Substitutions in a nanobody against a Streptomycetaceae NUDIX hydrolase

A tyrosine that follows two glycines on a strand is the landmark of this site on a NUDIX hydrolase from Streptomycetaceae. The loops and helices around it carry both acidic and basic side chains.

Target sequence: MSENEHEAKMARPRMAAGALFFDEADRVLLVEPSYKEYRDIPGGYVEEGESPREACVREVQEELGIAPHIGRLLVVDWAPNPGEGDKVLYLFDGGRLSADERRQIALQADELRGYDFYDADQVPDLTIPRLVRRITAGIQARTNGLTAYLEHGATPGTEA

Starting nanobody (VHH): EVQLLESGGGLVQPGGSLRLSCAASGFTSRHSIESWVRQAPGKGPEWVSGIFVRTGYTYYADSVKGRFTISRDNSKNTLYLQMNSLRAEDTAVYYCAKGVGWDSTRGDGYYRGQGTLVTVSS

Predicted complex (target, then binder):
Amino acid sequence: MSENEHEAKMARPRMAAGALFFDEADRVLLVEPSYKEYRDIPGGYVEEGESPREACVREVQEELGIAPHIGRLLVVDWAPNPGEGDKVLYLFDGGRLSADERRQIALQADELRGYDFYDADQVPDLTIPRLVRRITAGIQARTNGLTAYLEHGATPGTEA
Amino acid sequence: EVQLLESGGGLVQPGGSLRLSCAASGFTSRHSIESWVRQAPGKGPEWVSGIFVRTGYTYYADSVKGRFTISRDNSKNTLYLQMNSLRAEDTAVYYCAKGVGWDSTRGDGYYRGQGTLVTVSS
């Protein structure tokens, strides 16, 4: 029995947070990062001294130039990856952006090329399958009033 | 397009030191984690260390903490790994890995180079 087994008892994941935003027709906001080929949602890593909600607020302001109300948690996603270690993602309900908020969107130009609002059925054609699962689960959680727990964008125990 | 080139690997004796470099061309997001990952023969990839580009915060796997130091030169878009007190179990191909955003996971949104071999042997 080695003491190393006791020293390595606690998980220490990085945290990241993002939000789903909608227009008045409940189409979901997707951004177009300049550095990848698929659309994404706004968000970023949680920094020292922040909660996941606080990080989400800061990242939305940096990326979109607006300060909307960030509501309740929709998704917690356990998403470790060999390229950065253990990671947990938090996805919040950003709600419907008002017409004024939508007009005020000012993208972080060196990071984002564009944005638009899409029907939920368009999302699979615009992004990668894992993000589709995460976004779809978030939309469903918003509708049913629950919070979804995912692993790599999927509900555990539903795979064949 | 992002291109990554690792360098600085070689043969060293136990207790020795090496410094790895990862030169990048193309776009770098401040919203990402950049990392060193290693793969020993016959094993899966093992994450070694990461740096959050935006803040410079660094973190390490327990197996290398205190012996390895990750750093980044933002002006040269170059990632480094200083490896001290090397052990035989550190023998592996070392890859740099650059994520493209906060929501990256395995198989998406990550770039890596061809790797550089580090052999620690008497």

All structures and binding outcomes here are computed predictions, and none is a measurement. Residues are numbered sequentially along each chain, without an antibody numbering scheme. Each mutant is made from the template, meaning the best design so far, and is compared with it.

1. S35V in CDR1 and F52M in CDR2 together come out far behind in the prediction. The serine hydrogen-bonds to the backbone of target G83, which a valine side chain cannot do. The phenylalanine rests against target Y45 and E47, whereas methionine only grazes Y45. Binder Y59 also loses its hydrogen bond to the target E84 backbone. Either substitution could be responsible, and neither is kept.

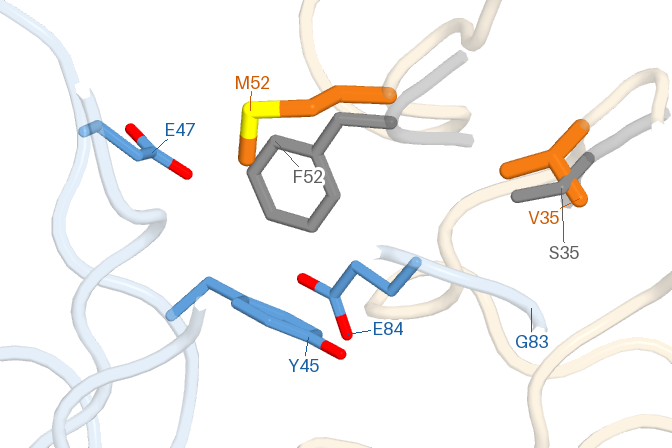
S35V and F52M, with old side chains in gray, new ones in orange, and target Y45, E47, G83 and E84 in blue. Throughout, dashed lines are the polar contacts of just the one model drawn; some don't hold up in repeat predictions, and the text doesn't count them.

2. H31L in CDR1 makes a much poorer predicted binder. The histidine lies against target E111, while the leucine mutant cannot be placed reliably, so there are no new contacts to interpret. A polar ring plausibly suits that acidic neighbour better than a hydrocarbon does.

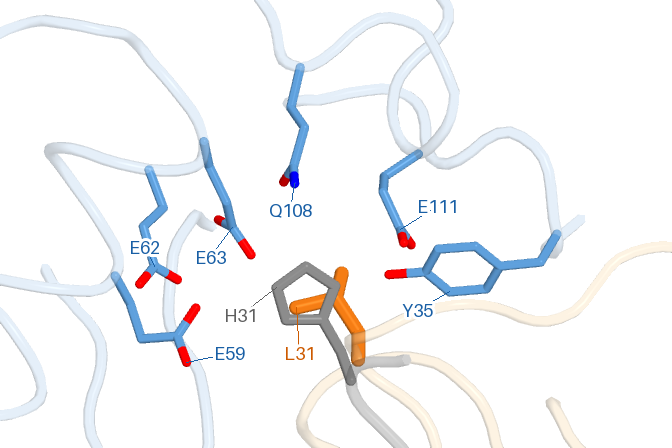
H31L with target Y35, E59, E62, E63, Q108 and E111.

3. D103F in CDR3 is expected to hurt. The aspartate forms a salt bridge with target K36 and a backbone hydrogen bond to R130, although it sits near the like-charged D40. Phenylalanine trades these for packing against target A17, G18, I41, L89 and R134. The added hydrophobic contact apparently does not repay the lost polar bonds.

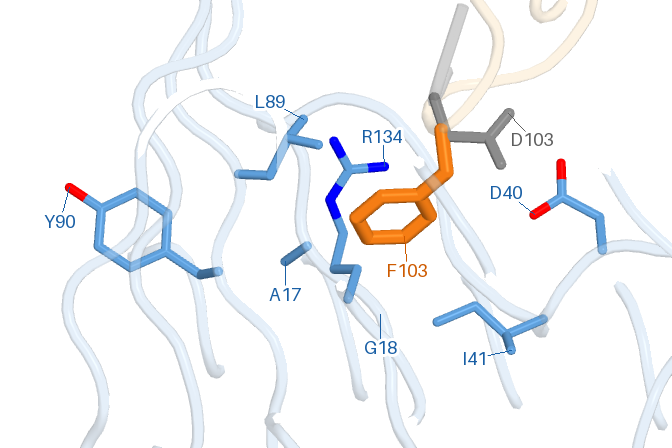
D103F with target A17, G18, D40, I41, L89 and R134.

4. R106D and G107D, both in CDR3, come out ahead in the prediction. Before, the arginine leans on target P82 and the glycine has no lasting contact. Afterwards, both aspartates just brush target R130, and binder D62 picks up target A8. A more negative loop may suit the basic R130, but the contacts are too faint to establish this or to credit one substitution. Both enter the template.

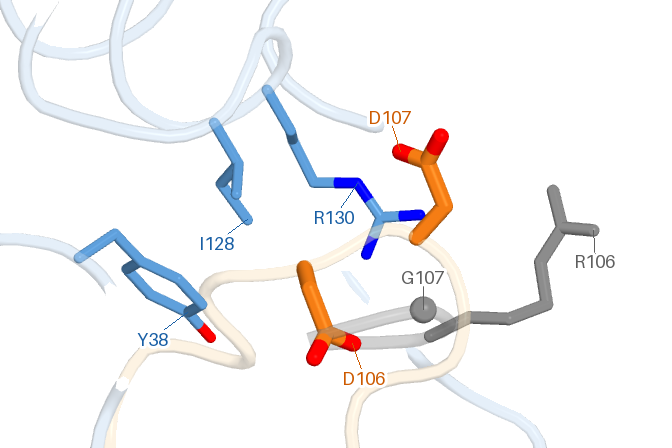
R106D and G107D, with the old binder laid onto the new pose, beside target Y38, I128 and R130.

5. G99I in CDR3 gives a better predicted binder and is carried forward. Where glycine makes no stable contact, isoleucine covers target G83 and E84, probably filling spare room against that loop. Contacts shift elsewhere too: binder R30 gains salt bridges to target E59 and E63 while nearing the like-charged R58, and binder S29 loses its hydrogen bond to target E111. The benefit may therefore not be purely local.

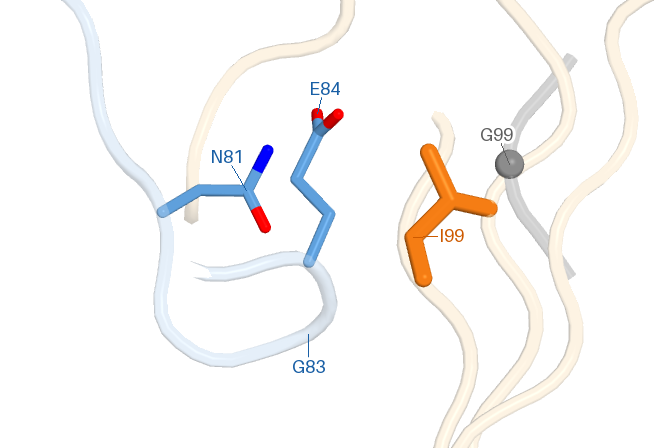
G99I with target N81, G83 and E84.

6. W102N with D108K, both in CDR3, is expected to hurt badly. The tryptophan fills a pocket lined by target A16 to G18, I41 to Y45 and L89, and hydrogen-bonds to the G43 backbone. The aspartate hydrogen-bonds to target Y38 and touches I128. The mutant has no dependable modelled position, so the emptied pocket, the reversed charge or both could be the cause.

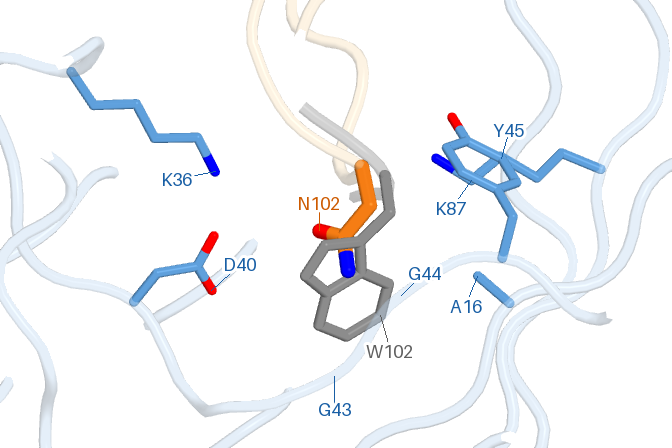
W102N with target A16, G43, G44, Y45 and K87.

7. R54K in CDR2 plus W102S in CDR3 falls far behind in the prediction. Serine keeps the backbone hydrogen bond to target K87 and a contact with Y45, but leaves the rest of the pocket vacant. The lysine does not retain arginine's salt bridge to target E47. Losing the large ring is the likelier cause, though this pair alone cannot show it.

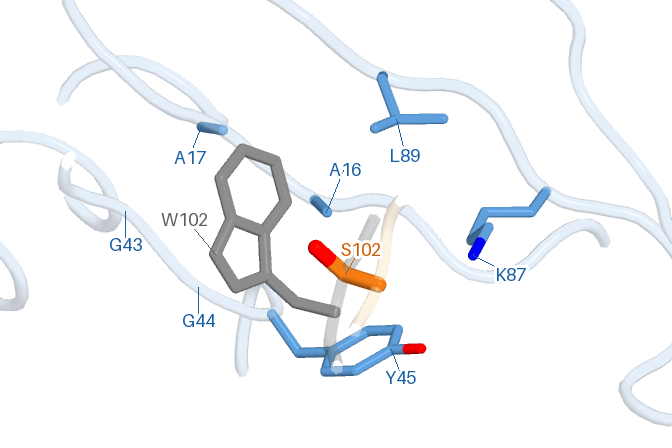
W102S with target A16, A17, G43, G44, Y45, K87 and L89.

8. D106P in CDR3 leaves the prediction about level, and the template keeps its aspartate. Both residues sit against target P82, and binder R54 loses its salt bridge to target E47 at no evident net cost. This suggests that a negative charge at binder position 106 is dispensable.

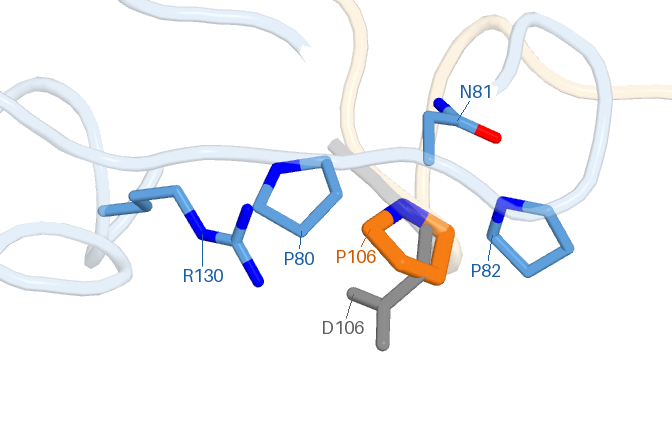
D106P with target P80, N81, P82 and R130.

9. With I99H in CDR3, the nanobody is a poorer predicted binder. Histidine keeps the contact with target G83 and adds a hydrogen bond to N81, but gives up E84, while binder Y110 comes away from target P82. A branched aliphatic side chain seems to fit this loop better than a polar ring, even one that adds a bond.

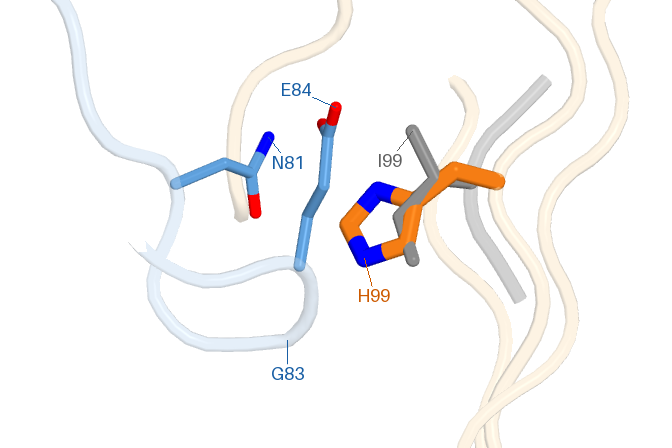
I99H with target N81, G83 and E84.

10. R54K alone, in CDR2, makes little difference to the prediction and is not adopted. This time lysine preserves the salt bridge to target E47 and adds one to E62, while approaching the positive R58. Either basic residue appears to serve, which points to W102S as the damaging substitution in mutant 7.

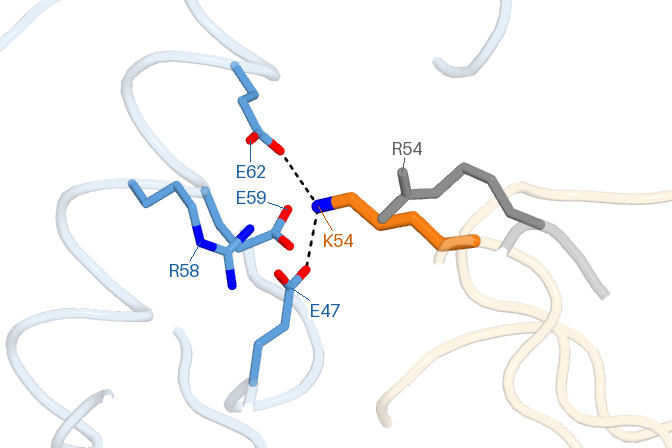
R54K with target E47, R58, E59 and E62.

11. F52D in CDR2 comes out behind in the prediction. In the current template the ring lies against target R14 and Y45. Aspartate holds neither, although it could in principle pair with the arginine, and binder Y59 loses its hydrogen bond to the target E84 backbone. This patch seems to reward a broad packing surface over a complementary charge.

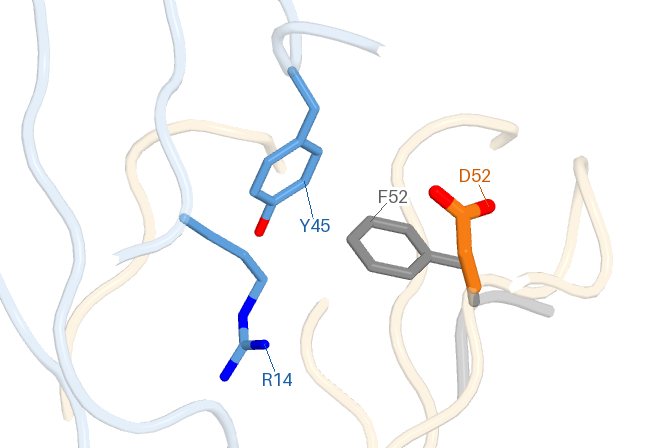
F52D with target R14 and Y45.

12. T105G in CDR3 is expected to help, and it joins the template. Threonine's contact with target R130 gives way to a hydrogen bond from the glycine backbone to target N81. Binder D107 now forms a salt bridge with R130, and the backbone of binder S104 bonds to target K87. Glycine's small size and conformational freedom may let the loop settle into this arrangement.

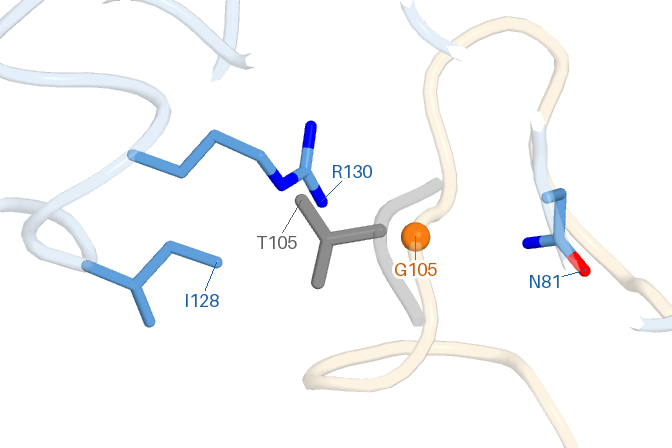
T105G with target N81, I128 and R130.

13. S29K in CDR1 yields a poorer predicted binder. Lysine keeps serine's contact with target Y35, adds a hydrogen bond to it and reaches E111. Next door, however, binder R30 loses its salt bridges to target E59 and E62 and its packing against E63. The local gain probably costs the neighbour more than it is worth.

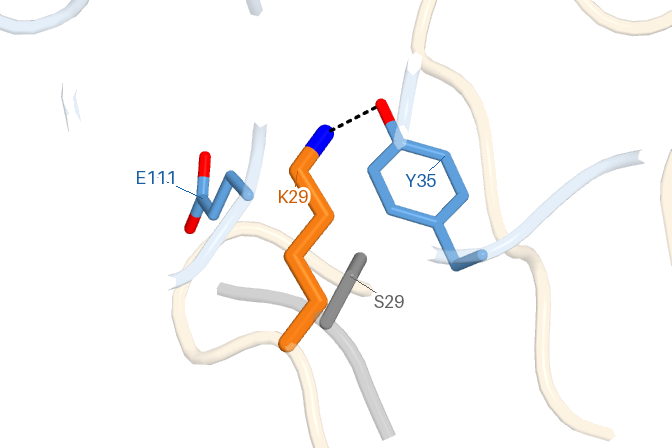
S29K with target Y35 and E111.

14. Y110V in CDR3 roughly ties with the template in the prediction, so tyrosine stays. The ring rests on target P82 and G83, whereas valine only skims N81 and G83. Binder G105 also loses its bond to target N81. The contacts do not explain why these losses cost so little.

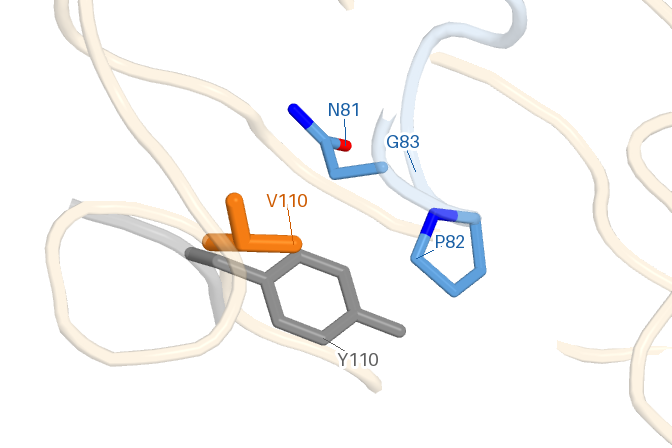
Y110V with target N81, P82 and G83.

15. F52G in CDR2 is expected to hurt. Removing the side chain ends the packing against target R14 and Y45, and binder I33 and Y59 both lose hold of target E84. Methionine, aspartate and glycine here all coincide with loss of the Y59 hydrogen bond, so the ring may also support its neighbours.

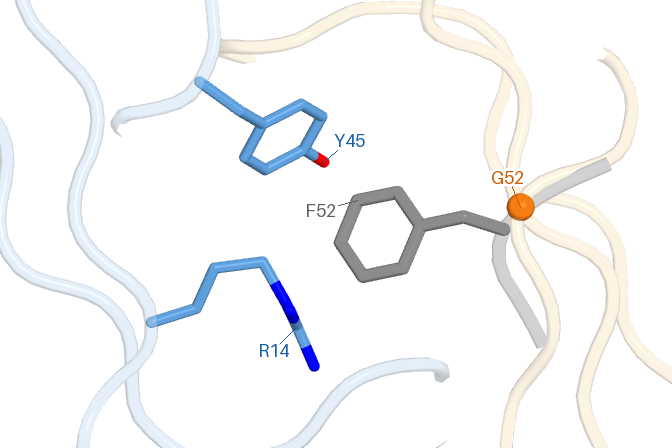
F52G with target R14 and Y45.

16. V100F and D107N, both in CDR3, come out behind in the prediction. Phenylalanine touches target Y35 as valine does and finds no new partner. Neutral asparagine gives up aspartate's salt bridge to target R130, and binder H31 and F52 lose contact with target Y45 and R14, respectively. Extra bulk and lost charge cannot be told apart as causes.

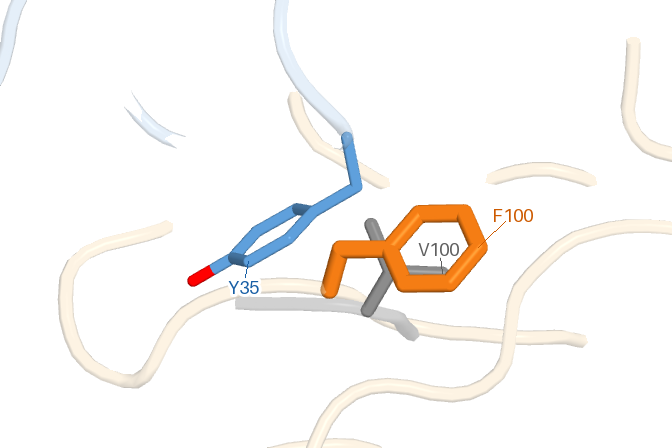
V100F with target Y35.

The best design overall is mutant 12, which carries G99I, T105G, R106D and G107D. It is a far better predicted binder than the starting nanobody, and its interface is modelled with confidence.

Final sequence: EVQLLESGGGLVQPGGSLRLSCAASGFTSRHSIESWVRQAPGKGPEWVSGIFVRTGYTYYADSVKGRFTISRDNSKNTLYLQMNSLRAEDTAVYYCAKIVGWDSGDDDGYYRGQGTLVTVSS

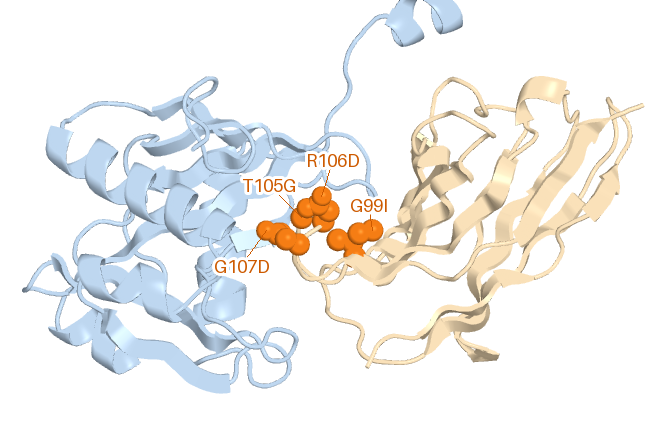
The whole final complex, with the target in pale blue, the binder in pale orange and side chains that differ from the start as orange spheres.

Against this target, the predictions favor a binder with tryptophan at 102 to fill the pocket beside target Y45, phenylalanine at 52 against target R14 and Y45, and isoleucine at 99 against target G83 and E84. They also favor an acidic CDR3 with glycine at 105, in which binder D103, D107 and D108 meet target K36 and R130. In CDR1 they prefer histidine at 31 and a small residue at 29 that leaves R30 free to reach the target's acidic helix. Binder S35 is worth keeping for its hydrogen bond, though it is changed only as part of a pair.

Binder positions 54, 106 and 110 tolerate lysine, proline and valine, respectively. The predictions argue against shrinking 52 or 102, making 31 or 103 hydrophobic, and adding a hydrogen bond at 29 or 99 at the expense of existing contacts.